# Mutations in a minibinder against a CxC2-like cysteine cluster protein

The target was the CxC2-like cysteine cluster KDZ transposase-associated domain-containing protein from Agaricomycetes.

Target sequence, possibly a single domain: MRHVNEYLAELLCLEGRGKHRDGTCPRCKIPASAAYRCDDCSDCALYCADCIKALHSSQPLHRVQMWNARGFFERVTLKSLGLRIQLGHESGDRCFNPKRAFADDFVVIDITGIHEVAVDFCNCHTALAHATQLLRARWYPATYTDPKTAATFRLMEHFHVLSTQSKVSGWEFYVSLVRRTENTGTTRVKVRDISNP

Starting binder: SPLEDKKKTFEELFEKKLNDPEFTPFDQFELMLVFLDILRDLKSKKEAKDFKDYIKELNKDGDPDDEQYLHYLKMLDDYINN

Predicted structure:
Amino acid sequence: MRHVNEYLAELLCLEGRGKHRDGTCPRCKIPASAAYRCDDCSDCALYCADCIKALHSSQPLHRVQMWNARGFFERVTLKSLGLRIQLGHESGDRCFNPKRAFADDFVVIDITGIHEVAVDFCNCHTALAHATQLLRARWYPATYTDPKTAATFRLMEHFHVLSTQSKVSGWEFYVSLVRRTENTGTTRVKVRDISNP
Amino acid sequence: SPLEDKKKTFEELFEKKLNDPEFTPFDQFELMLVFLDILRDLKSKKEAKDFKDYIKELNKDGDPDDEQYLHYLKMLDDYINN
């Protein structure tokens, strides 16, 4: 580990705003507006709320942080910034009869953690079942009838491959996701945290 | 009702867990997802207690020390006790 001190210094710099103190959003160019960054993009730049939301219109399961008035990053959700995911339509199409999933309390379990996602089903007369709308988004619904939780296909595939190569149980895997979600910030997992000592 | 449909799905997967030698890690993960969805449907401590008793009945001939079974009971106890 010949470069450990250099690596540590670079990792510590990522915890602050660094040298980008003028607050100009690099996408919209509005000064004093950039406060948000994504943990899951390779781009570590700060954006304004509207731009970070726009950049994540197809990435609702990324984890976002906001630089607060007390001078540190705190976790915020894309849902809290107003990002909503419309199912049952092609990207960009308007739904004339949207239905909020689980009274706007829907949860998606992904490799990045457990996410509260603002999901709208299509309830138009020609709409597919809500479970089918989830499947077409590559989200595996917990139940066919009245799903309130889904796991991404990517998560399911990852667990399948892992369970073939190791003896990790599905429960131990789920606990790791709970801990990943809690270790990244201010969000408590909605489905009762089993990691309490 | 939707909750009763979910409980039926849970029972079918739980019986597969107990009796089917081809119960896979995927089946285990599905069972857990159904449990979590049911947990989010519960509206009272009484419903949680009833579901806990239901799971105990399902596991009456199973291993009382099964890790996944014990986790379900613990999560329901946490719900019941706040």

All structures and outcomes here were computed predictions, and none was measured in a lab.

## Y79F

Binder Tyr79, in helix 4, had no consistent contact with the target. With Y79F, predicted binding was essentially unchanged relative to the running best, which was still the starting design.

Phe79 also found no partner, although binder Phe29 picked up a contact with target Gly170. The tyrosine's hydroxyl apparently contributed little, and the mutation was not kept.

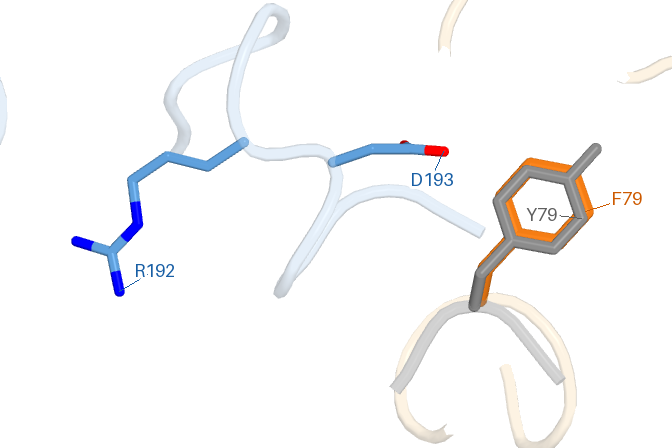
Y79F near target Arg192 and Asp193, with the old side chain in gray, the new one in orange and target residues in blue. Each close-up shows one of several predicted models, with close polar atoms joined by dashes; the discussion ignores those that don't recur across predictions.

## D37Y

Binder Asp37, in helix 2, lay against target Ala142 and Lys148. It hydrogen-bonded to target Thr143 and Thr149 and to the backbone of Lys148 and Thr149. The D37Y variant was predicted to bind far less strongly than the running best.

The variant could not be placed reliably on the target, so its contacts were unknown. A small carboxylate can accept several hydrogen bonds from a loop, and a bulky phenol probably could neither fit there nor replace them. Asp37 stayed.

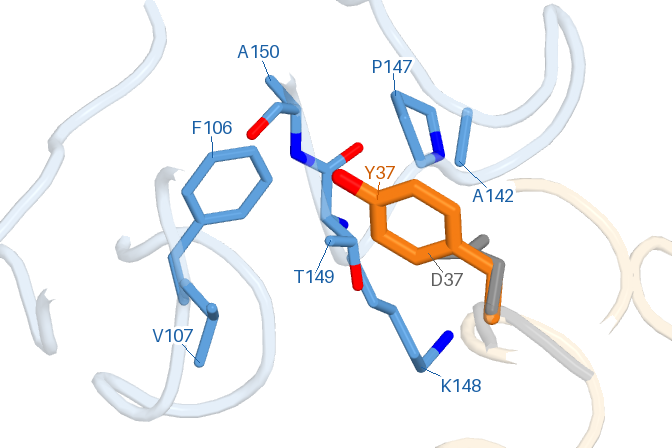
D37Y laid onto the earlier design's pose, among target residues including Ala142, Lys148 and Thr149.

## M75Y

Binder Met75, in helix 4, rested against target Trp171 and Ile194. Carrying M75Y, the binder formed a modelled interaction that roughly matched that of the running best.

Tyr75 kept the Trp171 contact but lost Ile194, while binder Phe35 also came to touch Trp171. These changes may have cancelled out, and Met75 was retained.

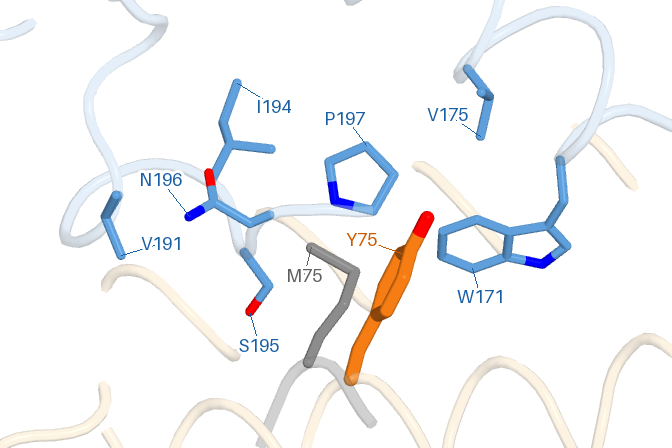
M75Y with nearby target residues, including Trp171, Val175 and Ile194.

## Y79Q

Y79Q replaced the binder's Tyr79, which had no regular target partner, with a flexible amide. Computed binding stayed level with the running best.

Gln79 made no lasting contact either, and binder Leu33 lost its contact with target Met156 at no evident cost. The aromatic ring seemed dispensable, but removing it offered nothing, so Tyr79 remained.

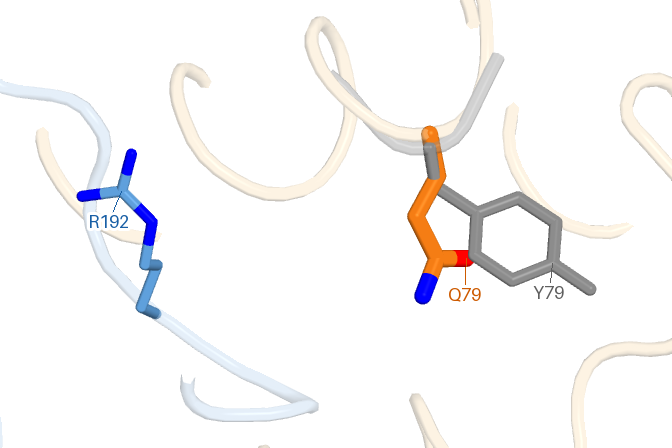
Y79Q beside target Arg192.

## Y79D

Y79D put a negative charge in place of the same unengaged tyrosine. In the prediction, this variant seemed to bind about as strongly as the running best.

Asp79 did form a salt bridge with target Arg192. Ion pairs at the edge of an interface often gain little over their interactions with water, which could explain the lack of benefit. The mutation was dropped.

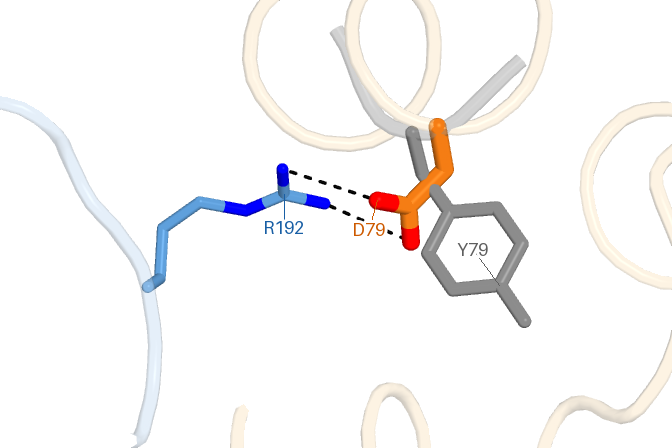
Y79D beside target Arg192.

## F29N

Binder Phe29, in helix 2, sat among target Leu155, Met156, Phe159 and Phe173. With F29N, the predicted interaction was weaker than that of the running best.

Asn29 still reached Met156 and Phe159, but not Leu155 or Phe173. Elsewhere, binder Gln28 lost its hydrogen bond to the target Gly170 backbone, Asp37 lost its bond to target Thr143, and Leu33 left target Met156. New contacts from binder Pro25 to target His160 and from Asp37 to target Thr149 did not compensate. A short polar amide was probably a poor filling for this hydrophobic pocket, and Phe29 stayed.

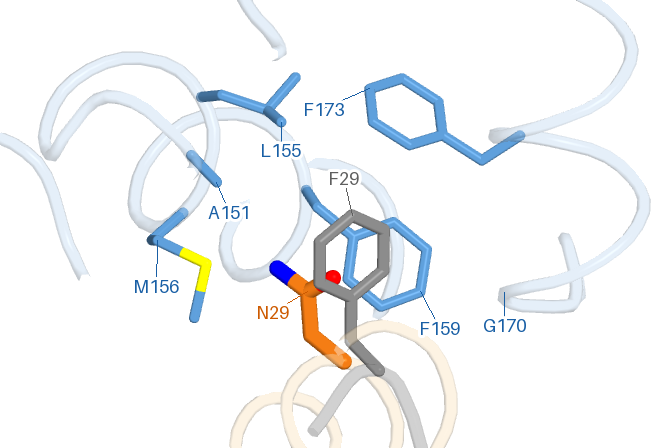
F29N among target residues including Leu155, Met156, Phe159 and Phe173.

## T9E

Binder Thr9, in helix 1, made no persistent contact with the target. T9E improved predicted binding relative to the running best.

Glu9 lay against target Thr143 and Tyr144 and hydrogen-bonded to the backbone of Tyr144 and Thr145. Binder Phe29 also gained a contact with target Gly170. The longer side chain likely brought a good hydrogen-bond acceptor within reach of the loop's backbone amides. T9E was carried forward.

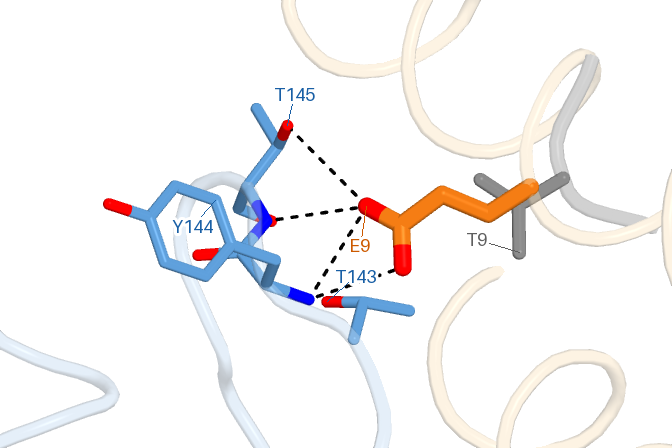
T9E with target Thr143, Tyr144 and Thr145.

## F26M

Binder Phe26, in helix 2, touched target Tyr140 and Met156. Built on T9E, the F26M variant was expected to bind more strongly than the running best.

Met26 gave up Tyr140, kept Met156 and added target Phe159 and His160. A flexible hydrophobic chain may have followed the surface of this target helix better than a rigid ring did. The running best became T9E+F26M.

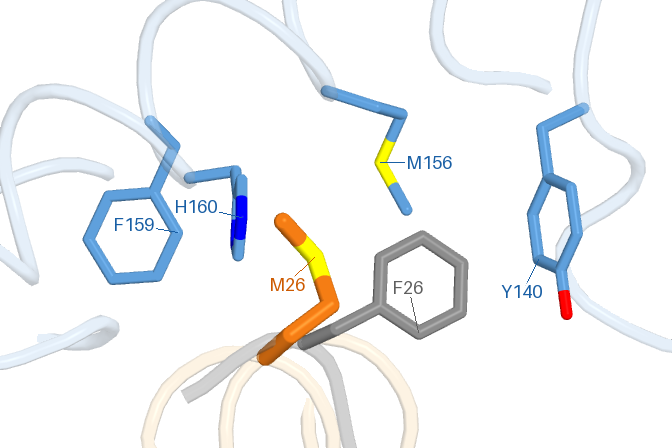
F26M with target Tyr140, Met156, Phe159 and His160.

## D5L

In the running best, binder Asp5 in helix 1 leaned on target Thr145. Carrying D5L, the binder had a computed interaction comparable to that of the running best.

Leu5 touched the same threonine, suggesting that this contact depended little on charge or hydrophobicity. Asp5 was left in place.

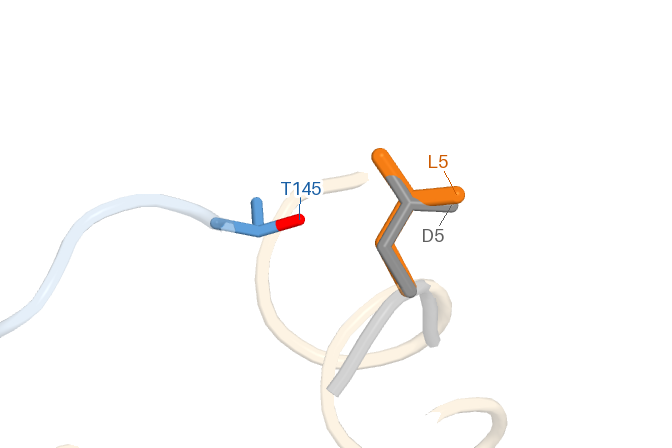
D5L next to target Thr145.

## D37Y on T9E+F26M

Binder Asp37 now nestled against target Ala142, Thr143 and Lys148, with its original hydrogen bonds intact. In this background, D37Y greatly weakened predicted binding relative to the running best.

Again no trustworthy bound arrangement emerged. The gains at binder positions 9 and 26 apparently could not offset a large ring in this polar site, so the mutation was discarded.

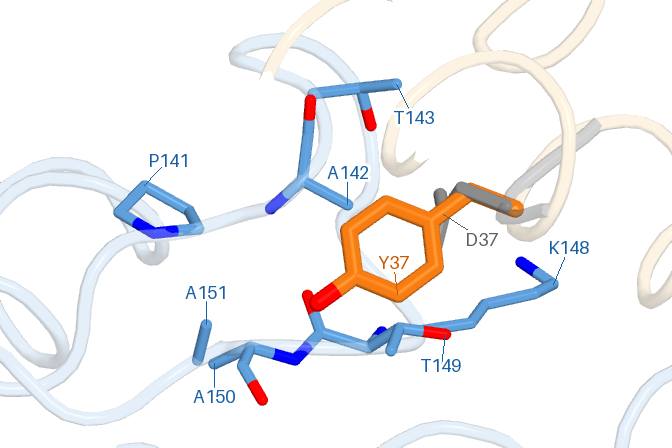
D37Y superimposed on the earlier design's pose, with target residues including Ala142, Thr143, Lys148 and Thr149.

## Q28L

Binder Gln28, in helix 2, by now only grazed target Ser169 and Gly170. As modelled, the Q28L variant seemed to bind about as strongly as the running best.

Leu28 had no stable contact with the target. The glutamine's glancing contacts were probably worth little, and the mutation was not adopted.

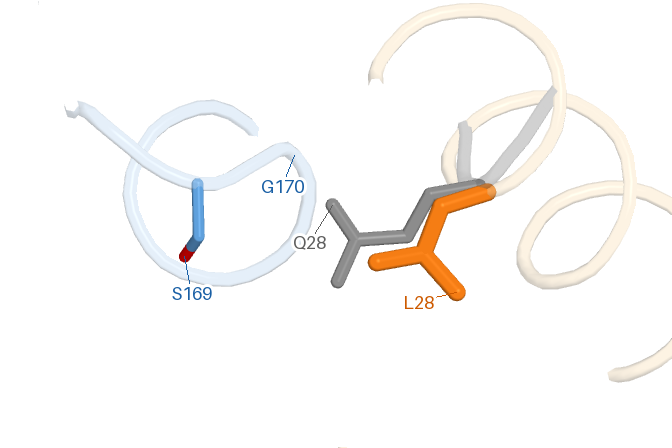
Q28L near target Ser169 and Gly170.

## P25A

Binder Pro25, in helix 2, met target Phe159 and Ser163. With P25A, the binder's predicted interaction was on a par with that of the running best.

Ala25 kept Phe159 and lost Ser163. A small nonpolar group seemed sufficient here, but alanine offered no advantage and Pro25 stayed.

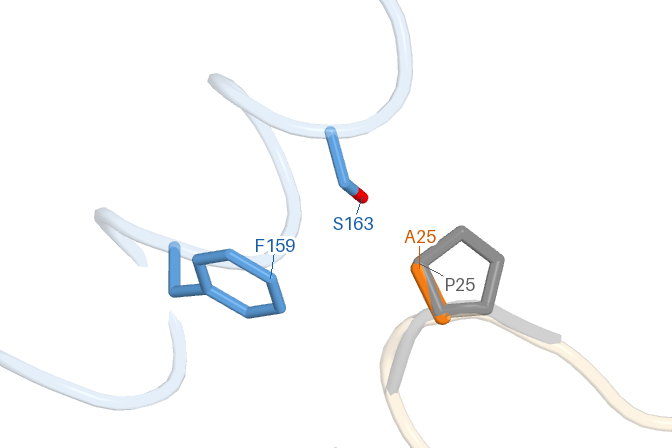
P25A with target Phe159 and Ser163.

## P2Y

Binder Pro2, at the start of helix 1, brushed lightly against target Thr145 and Asp146. P2Y left computed binding about the same as that of the running best.

Tyr2 made fuller contact with both residues. Why this brought no gain was not clear from the contacts, and Pro2 was retained.

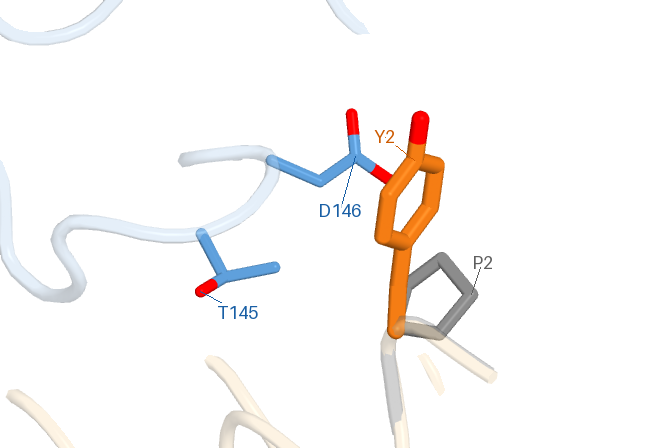
P2Y alongside target Thr145 and Asp146.

## E30I

Binder Glu30, in helix 2, lay against target Tyr140 and hydrogen-bonded to it. The E30I variant was predicted to bind more strongly than the running best.

Ile30 lacked that hydrogen bond but touched both Tyr140 and target Met156. Binder Asp37 also settled against target Thr149 and lost its hydrogen bond to Thr143. An aromatic ring and a methionine present a largely nonpolar surface, so isoleucine likely suited it better than a carboxylate, which is costly to remove from water. E30I was carried forward.

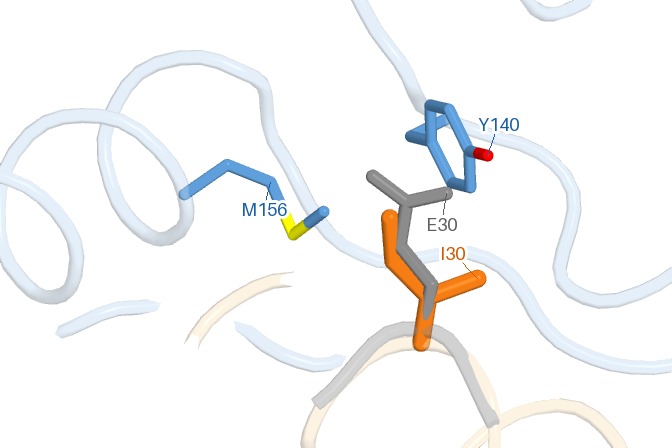
E30I with target Tyr140 and Met156.

## V34I

Binder Val34, in helix 2, contacted target Thr143. Carrying V34I, the binder formed a modelled interaction much like that of the running best.

Ile34 touched the same residue, and its extra carbon reached no new partner, which probably explained the tie. Val34 stayed.

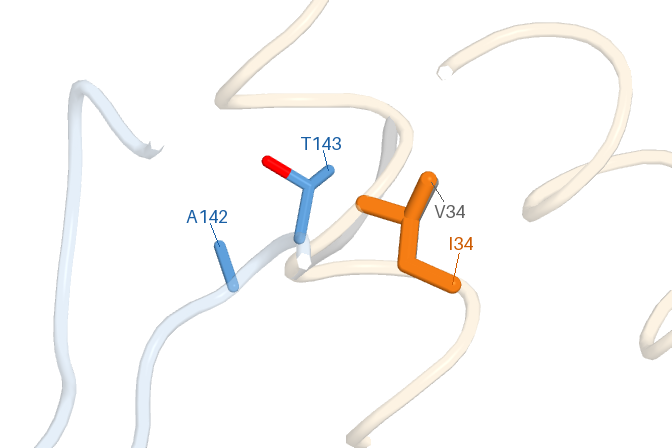
V34I near target Ala142 and Thr143.

## T9E+F26M+E30I

The best design overall carried T9E+F26M+E30I. Its predicted binding was far better than that of the starting design, and its interface was modelled with confidence.

Final binder: SPLEDKKKEFEELFEKKLNDPEFTPMDQFILMLVFLDILRDLKSKKEAKDFKDYIKELNKDGDPDDEQYLHYLKMLDDYINN

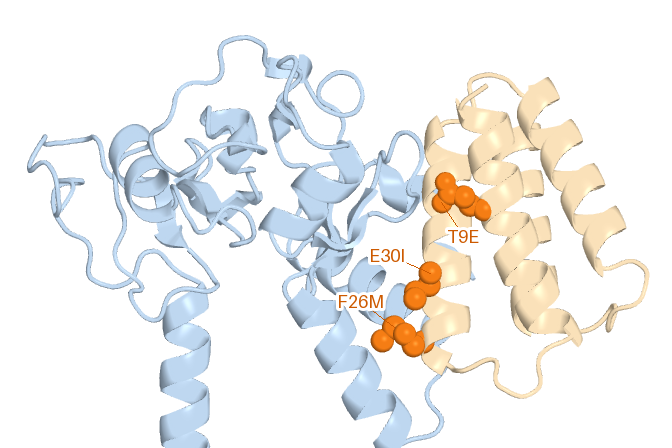
The whole final complex, with the target in pale blue, the binder in pale orange and the side chains of T9E+F26M+E30I as orange spheres.

## What the predictions favored for this target

The predictions favored nonpolar side chains where binder helix 2 faced target Tyr140, Met156, Phe159 and their neighbours: a large aromatic at position 29, a flexible methionine at 26 and isoleucine rather than glutamate at 30. The target loop from Ala142 to Thr149 suited carboxylates that could reach its backbone, supplied by binder Glu9 and Asp37.

Other binder residues lined the interface but were never varied, so their importance remained untested. Met32 and Leu36 covered target Tyr174, Leu33 met target Ala142 and Ala151, His71 hydrogen-bonded to target Trp171, and Arg40 formed a salt bridge with target Asp105.

Binder positions 2, 5, 25, 28, 34, 75 and 79 tolerated the mutations tried without a predicted gain, even when a new salt bridge appeared. The changes to avoid, by these predictions, were a small polar residue in place of binder Phe29 and, above all, a bulky aromatic in place of Asp37.